Nanobody substitutions against a bacterial UPF0235 protein

A lone histidine sits on a strand of the bacterial UPF0235 protein DRQ25_13985, in a site it shares with leucines, an isoleucine and arginines. The binder was a 126-residue nanobody. All structures and binding effects here were computed, and only experiments could confirm them.

Target sequence: MRGENGILHLRIKVIPRAGITEVRGRMADNTVKIALNAPPSDGKANAELIKFLAGEFATRSSSVSILSGNSSRKKLIAIASYSKIPGWFREQVP

Starting nanobody: QVQLQESGGGLVQAGGSLRLSCAASGNISSIIIYGWYRQAPGKERELVASIFSNGGTAYADSVKGRFTISRDNAKNTVYLQMNSLKPEDTAVYYCAAGTEKDSNFFVFGFRDPSYWGQGTQVTVSS

In silico complex, binder last:
């Protein structure tokens, strides 16, 4: 099921230096934990995150934006022009 | 709670410009995001622009480069500057706001924002 067209917003917490890039679950405030197979150095972890999210939402990397937390593990993301919504992004309430 | 009041809609020729305003009042310190939605006749409501409390903005691809969302914190007002308007932009435009406790921002975007304005009509003639 597709959500509203336009823009999705996502809060994430990054876990760098993982063996594989993957979603690790959600925190109580619905922040999504994402492990990244990338060093924590600026740019590389962010690039891996953008690439992962673009793949998951079937959109261009240029349509994935880090709105806050560029140098922080906690980040606010906007995703535009998506054609897919991954299962881990479904409704937050049971 | 929060009240949102839109203004600035109207009739404009294609290629023209229009600025929408959304005045926010009440317990606005809890708002983390404002957005502009639009709904054309017979279509579903869509989010076209958003602005976060830290100033970050995002746009739907259909309006990127033509629309600019901004805010004046002194006036507690959010604006949508719409340039290079097309007949396809004809819609009722709604201001919406969400708080940290509105998890809606993290599921299907702005699915059910807690606060909505009444809407303002924008009509773009060819």
């Amino acid at each position: 099921m597709r959500g509203e067209n336009g823009i999705l917003h996502l809060r994430i917490k990054v876990i760098p230096r993982a063996g594989i890039t993957e979603v690790r679950g959600r925190m109580a405030d619905n922040t999504v934990k994402i492990a990244l197979n990338a060093p924590p150095s600026d740019g590389k972890a962010n690039a891996e995150l953008i690439k992962f999210l673009a793949g998951e939402f079937a959109t261009r990397s240029s349509s994935v934006s880090i709105l806050s937390g560029n140098s922080s593990r906690k980040k606010l993301i906007a995703i535009a022009s998506y054609s897919k919504i991954p299962g881990w992004f479904r409704e937050q309430v049971p | 709670q929060v009240q949102l009041q839109e203004s600035g809609g109207g009739l404009v020729q294609a290629g023209g410009s229009l600025r929408l305003s959304c005045a926010a009042s009440g317990n606005i310190s809890s708002i983390i995001i404002y957005g502009w939605y639009r709904q054309a006749p017979g279509k579903e409501r869509e989010l076209v622009a958003s602005i976060f409390s830290n100033g970050g903005t995002a746009y739907a691809d259909s309006v990127k480069g033509r629309f600019t969302i901004s805010r004046d914190n002194a006036k507690n007002t959010v604006y949508l500057q719409m340039n290079s308007l097309k007949p396809e932009d004809t819609a009722v435009y709604y201001c919406a706001a969400g708080t940290e406790k509105d998890s809606n921002f993290f599921v299907f975007g702005f699915r059910d924002p807690s606060y909505w304005g009444q809407g303002t009509q924008v009509t773009v003639s060819s």

Numbering runs sequentially along each chain, without an antibody scheme. Every substitution was in the nanobody and was judged against the template, the best design at that point.

1. The first step made p.Phe106Glu/p.Arg111Tyr in CDR3. The starting design had no reliable pose, so neither old residue had known partners. The variant ranked worse and was also unplaced, leaving no contacts to explain why.

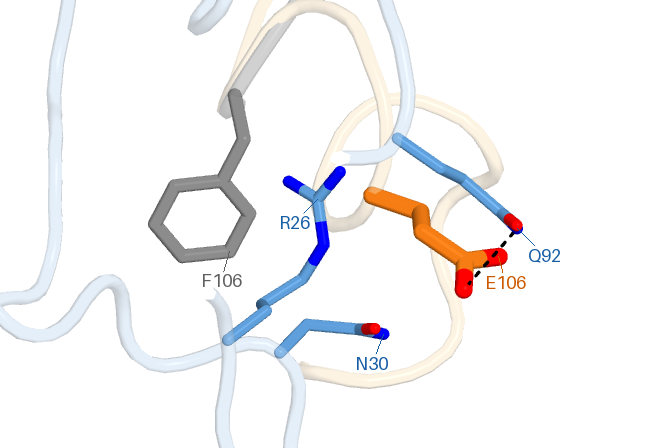
p.Phe106Glu with target Arg26, Asn30 and Gln92, the old binder overlaid on the new pose (old side chain gray, new orange, target blue). The close-ups each come from a single predicted structure, whose polar contacts are dashed; the description keeps to bonds found in a majority of the models.

2. Next, p.Phe52Met/p.Ser103Tyr changed CDR2 and CDR3 residues whose contacts were likewise unknown. Predicted affinity fell. Trading away one ring and adding another left the pose unresolved.

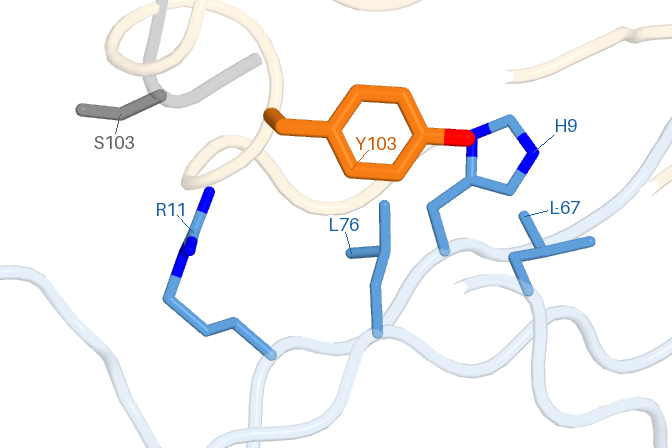
p.Ser103Tyr with target His9, Arg11, Leu67 and Leu76, the old binder overlaid on the new pose.

3. In p.Ser50Leu/p.Arg111Ile, hydrophobic side chains replaced polar ones in CDR2 and CDR3, again without established partners. This was predicted to weaken binding, and no dependable interface emerged to suggest a cause.

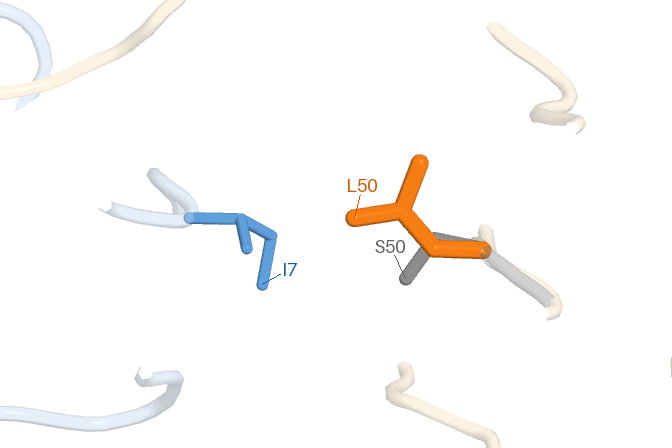
p.Ser50Leu with target Ile7, the old binder overlaid on the new pose.

4. The pair p.Thr57Arg/p.Asn104Gly altered CDR2 and CDR3 of the still unplaced nanobody. It ranked far better and became the template. A credible pose appeared, yet Arg57 only grazed target Leu67 and Gly104 had no lasting contact. Glycine may have let CDR3 adopt a useful bend, but neither substitution was tested alone.

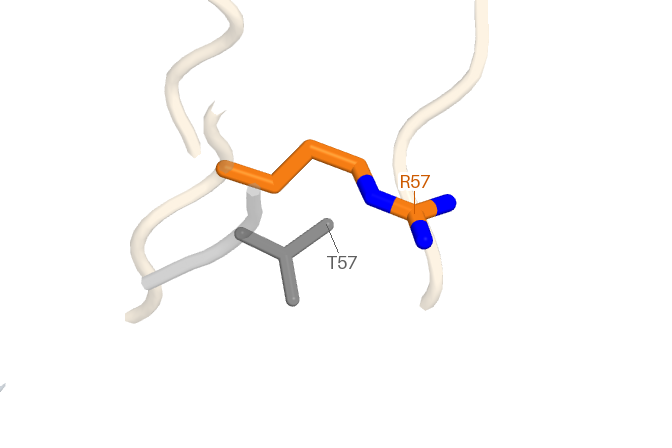
p.Thr57Arg, with no target residue close enough to draw.

5. The step p.Phe52Tyr/p.Ser103Asn/p.Phe106Ile changed residues that lay, respectively, against target His9, Leu67 and Leu76, against Pro94, and against Asn30. The variant was far less likely to bind, by the model, and lost its defined pose. A hydroxyl at position 52 may have fitted poorly beside the leucines, though the other changes could have contributed.

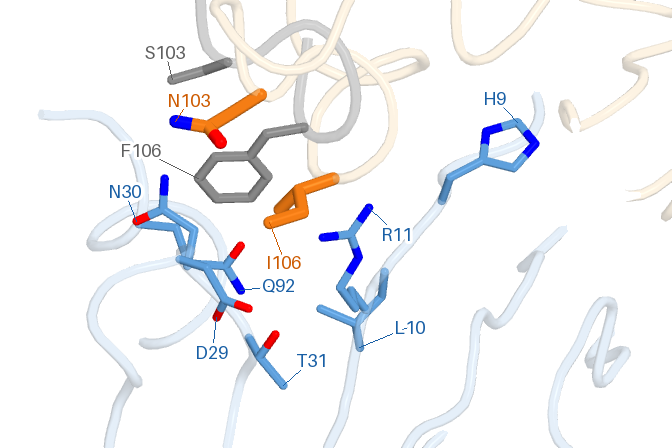
p.Phe106Ile and p.Ser103Asn with target His9, Arg11, Asn30 and Gln92.

6. Then came p.Asn54Met/p.Ser103Ile/p.Phe105Ser. Asn54 had brushed target Ser68 and Leu76, Ser103 had met Pro94, and Phe105 had covered His9, Arg11 and Leu76. Predicted affinity fell sharply, and the pose became uncertain. Serine probably could not replace the broad surface of a ring lying across the target strand.

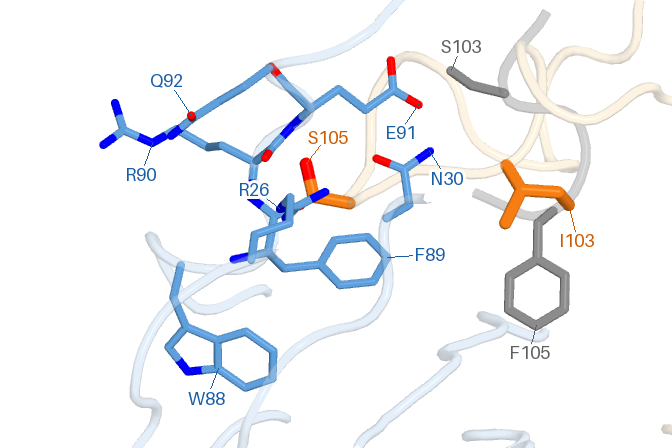
p.Phe105Ser and p.Ser103Ile overlaid on the earlier pose, with target Arg26, Asn30, Phe89 and Gln92.

7. In p.Ser50Tyr/p.Gly109Leu, the serine had hydrogen-bonded to target His9, while the glycine had skimmed Ile7, Leu8 and Tyr82. The pair was predicted to impair binding severely. No trustworthy pose remained, perhaps because larger side chains crowded the strand and cost the serine's bond.

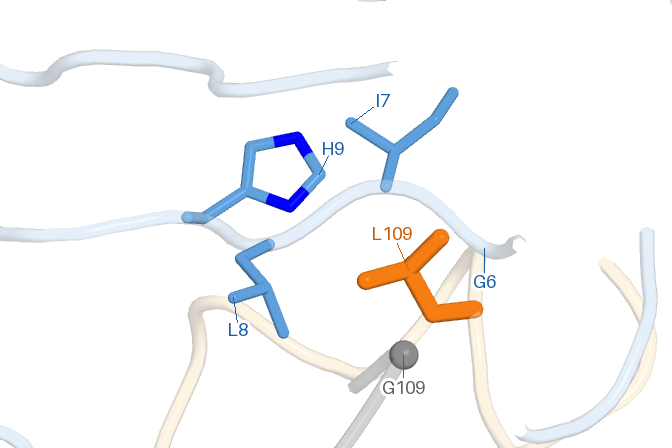
p.Gly109Leu with target Gly6, Ile7, Leu8 and His9.

8. The trio p.Ile32Phe/p.Asn54Met/p.Lys101Glu touched all three CDRs. Only Asn54 had met the target, lightly, at Ser68 and Leu76. The variant ranked far worse and could not be placed reliably. Such sparse contacts did not explain the loss.

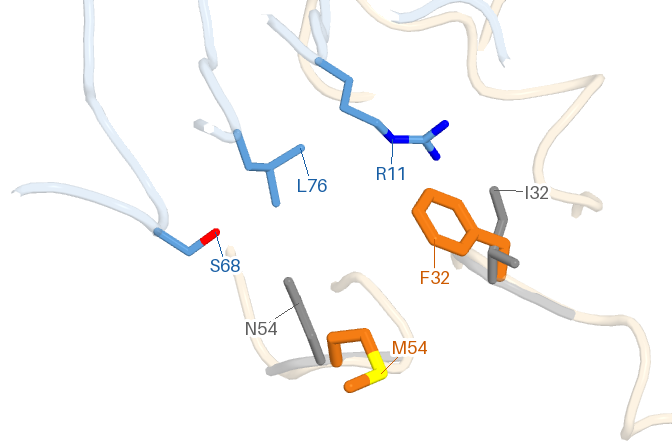
p.Asn54Met and p.Ile32Phe overlaid on the earlier pose, with target Arg11, Ser68 and Leu76.

9. With p.Phe105Met/p.Phe106His, adjacent CDR3 rings were replaced. Phe105 had rested on target His9, Arg11 and Leu76, and Phe106 on Asn30. The changes were predicted to weaken binding greatly, and the pose was lost. Flexible methionine and polar histidine may have packed less well than the phenylalanines.

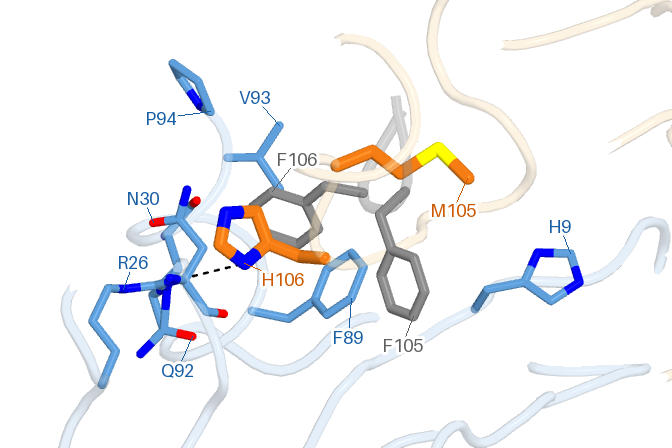
p.Phe106His and p.Phe105Met with target His9, Asn30, Phe89 and Val93.

10. The step p.Gly56Pro/p.Phe110Tyr changed a CDR2 glycine just reaching target Leu67 and a CDR3 ring seated on Leu8, Ile85 and Phe89. Predicted affinity rose, making this the template. Pro56 packed against target Leu67 and Leu76, while Tyr110 kept the old partners and added Val93. Both plausibly buried more nonpolar surface, and proline may also have stiffened its loop.

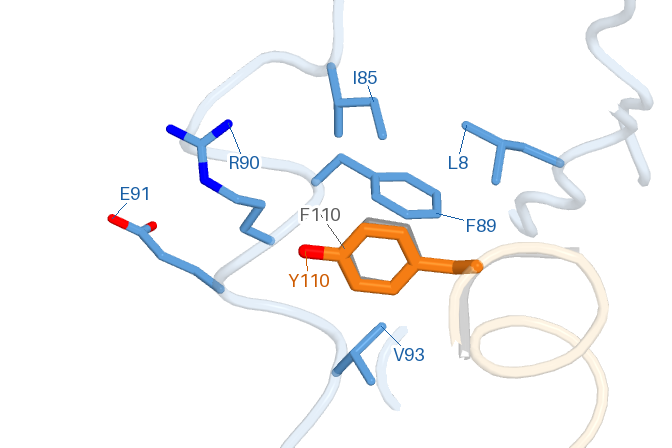
p.Phe110Tyr with target Leu8, Ile85, Phe89 and Val93.

11. Next was p.Phe105Tyr/p.Phe106Val/p.Arg111Leu. In this template, Phe105 lay on target His9, Leu10 and Arg11, and Phe106 on Leu10, Asn30, Gln92 and Val93. Arg111 touched Val93 and hydrogen-bonded to the Pro94 backbone. The variant ranked better and was carried forward. Tyr105 formed a backbone hydrogen bond to target His9 and stayed against Arg11. Val106 packed on Phe89, Gln92 and Val93, and Leu111 on Val93. The new bond and the aliphatic packing may together have outweighed the lost arginine bond.

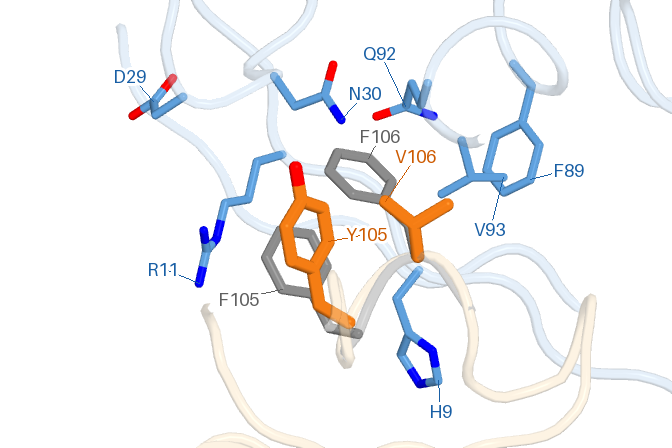
p.Phe106Val and p.Phe105Tyr with target His9, Arg11, Phe89, Gln92 and Val93.

12. In p.Ala58Ser/p.Tyr105Lys, Ala58 had sat against target Leu67, and Tyr105 had engaged His9 and Arg11. This design was much less likely to bind, by the model, and had no settled pose. Lysine would bring positive charge beside target Arg11, and serine a hydroxyl beside a leucine, so either could have been responsible.

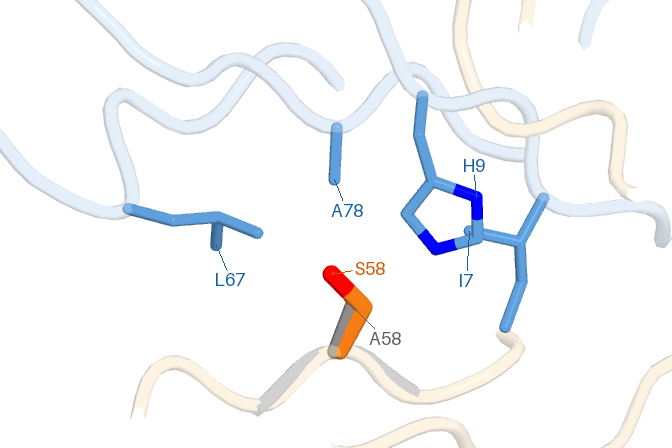
p.Ala58Ser overlaid on the earlier pose, with target Ile7, His9, Leu67 and Ala78.

13. The step p.Tyr59Met/p.Ser103Tyr/p.Tyr105Asp replaced light contacts at 59 (target Ile7 and Ala80) and 103 (target Val93), along with Tyr105's hold on His9 and Arg11. It ranked far worse, and the pose shifted. Met59 grazed target Ile7, Tyr103 packed on His9, Arg11 and Leu76, and Asp105 made no steady contact. Target Ile7 exchanged nanobody Ala60 for Ala58, while Val106 left target Gln92 and Val93. A ring at 103 apparently could not compensate for these losses.

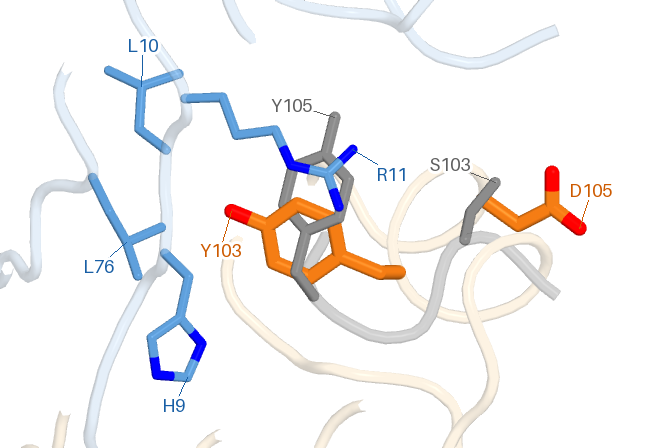
p.Tyr105Asp and p.Ser103Tyr with target His9, Leu10, Arg11 and Leu76, the old binder overlaid on the new pose.

14. Under p.Ile33Leu/p.Tyr105Asp/p.Leu111Ala, the outgoing residues were CDR1 Ile33, which brushed target His9, Tyr105 on His9 and Arg11, and Leu111 on Val93. Predicted affinity dropped steeply, with no clear pose left. Although aspartate could complement an arginine, lost packing at 105 and 111 probably mattered more.

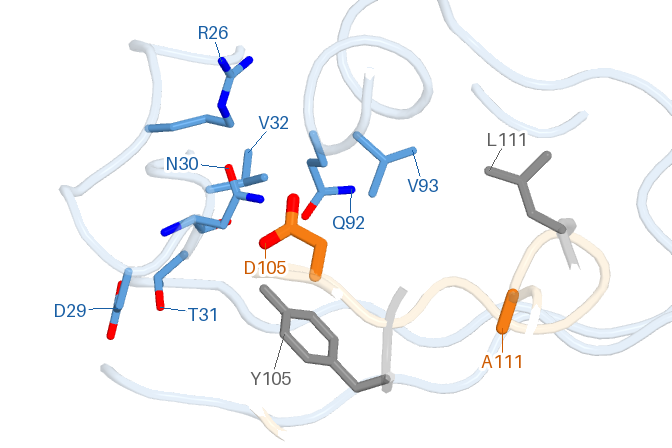
p.Tyr105Asp and p.Leu111Ala overlaid on the earlier pose, with target Arg26, Asn30, Gln92 and Val93.

15. The pair p.Ile33Pro/p.Pro56Lys altered a marginal contact with target His9 and the proline resting on Leu67 and Leu76. It was predicted to impair binding heavily, and the nanobody's placement became doubtful. Lysine may have suited the leucines poorly, or the new proline may have distorted CDR1.

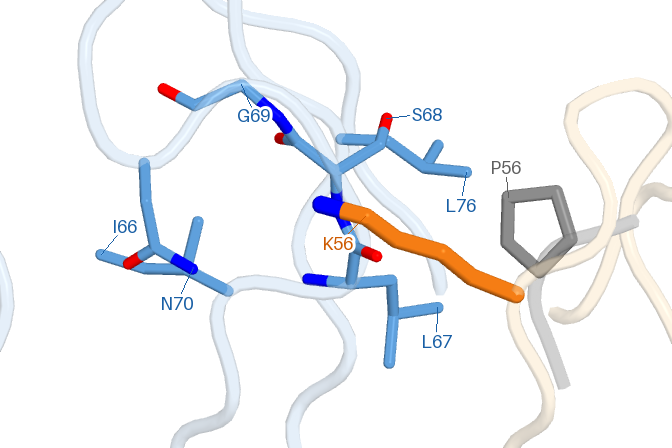
p.Pro56Lys overlaid on the earlier pose, with target Leu67, Ser68 and Leu76.

16. In p.Ile32Gly/p.Ile33Gly/p.Arg57Ala, side chains that only grazed target Arg11, His9 and Leu67, respectively, were cut back. The design ranked far worse and lacked a convincing pose. Those slight contacts hardly explained it, but the side chains may have supported the loops' shapes.

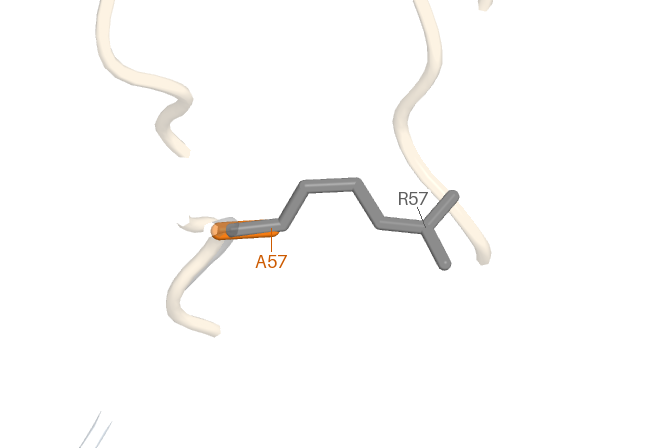
p.Arg57Ala, with no target residue close enough to draw.

17. The step p.Arg57Val/p.Tyr105Pro/p.Gly109His replaced Arg57 near target Leu67, Tyr105 on His9 and Arg11, and Gly109 near Ile7, Leu8 and Tyr82. Predicted affinity fell a long way. Val57 still skimmed target Leu67, Pro105 only grazed Asn30, and His109 packed on His9. Nanobody Leu47 gained a backbone bond and Ala58 a contact with target Ile7, and Ser50 packed on His9. However, Pro56 left target Leu67, Ala60 left Ile7, and Tyr110 left Ile85. Proline, lacking both an aromatic ring and a backbone NH, may have upset the loop's fit along the strand.

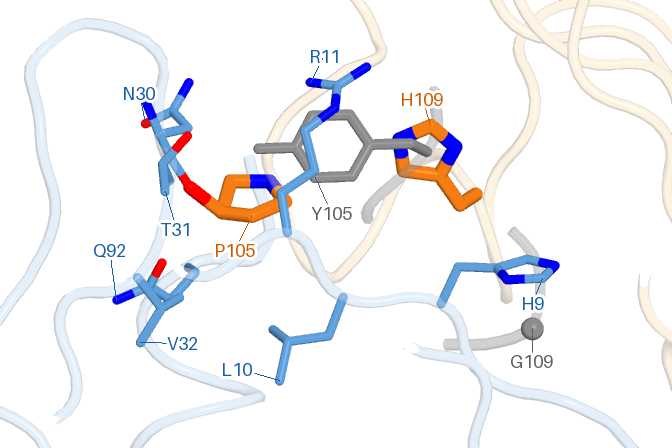
p.Tyr105Pro and p.Gly109His with target His9, Arg11 and Asn30, the old binder overlaid on the new pose.

The best design came from step 11 and ranked far better than the start, with a confidently predicted interface. It carried p.Gly56Pro/p.Thr57Arg/p.Asn104Gly/p.Phe105Tyr/p.Phe106Val/p.Phe110Tyr/p.Arg111Leu.

Final nanobody: QVQLQESGGGLVQAGGSLRLSCAASGNISSIIIYGWYRQAPGKERELVASIFSNGPRAYADSVKGRFTISRDNAKNTVYLQMNSLKPEDTAVYYCAAGTEKDSGYVVFGYLDPSYWGQGTQVTVSS

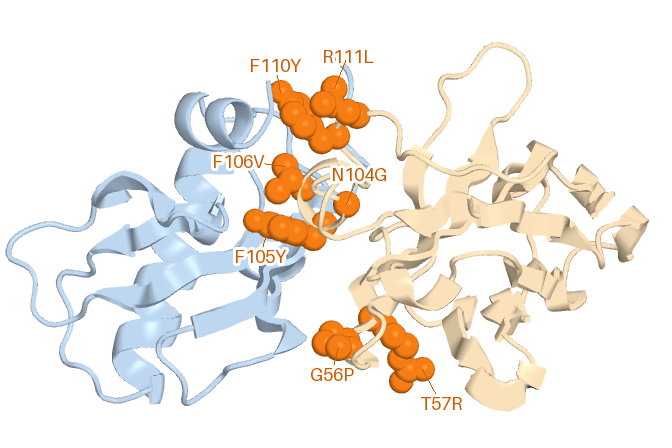
The final complex, target pale blue and nanobody pale orange, with side chains differing from the start as orange spheres.

The predictions favored a binder organized around target His9, with a hydrogen bond from a small polar Ser50, backbone bonds from Tyr105 and Phe108, and packing from Phe52. They favored an aromatic ring at 105, against target Arg11. Compact nonpolar Pro56 and Ala58 suited the target's Leu67 and Leu76 patch, while Val106, Tyr110 and Leu111 together covered Leu8, Ile85, Phe89 and Val93. Framework Leu47 and Ala60 met target Ile7. Acidic Glu100 and Asp61 formed salt bridges with target Arg11 and Arg60, respectively, although neither was varied.

The models also favored keeping Arg57 and Gly104, despite their scant contacts. They argued against nonaromatic residues at 105, bulk at 50 or 109, polar side chains at 56 or 58, and replacing the CDR1 isoleucines. Because every step combined substitutions, these single-position preferences remain inferences.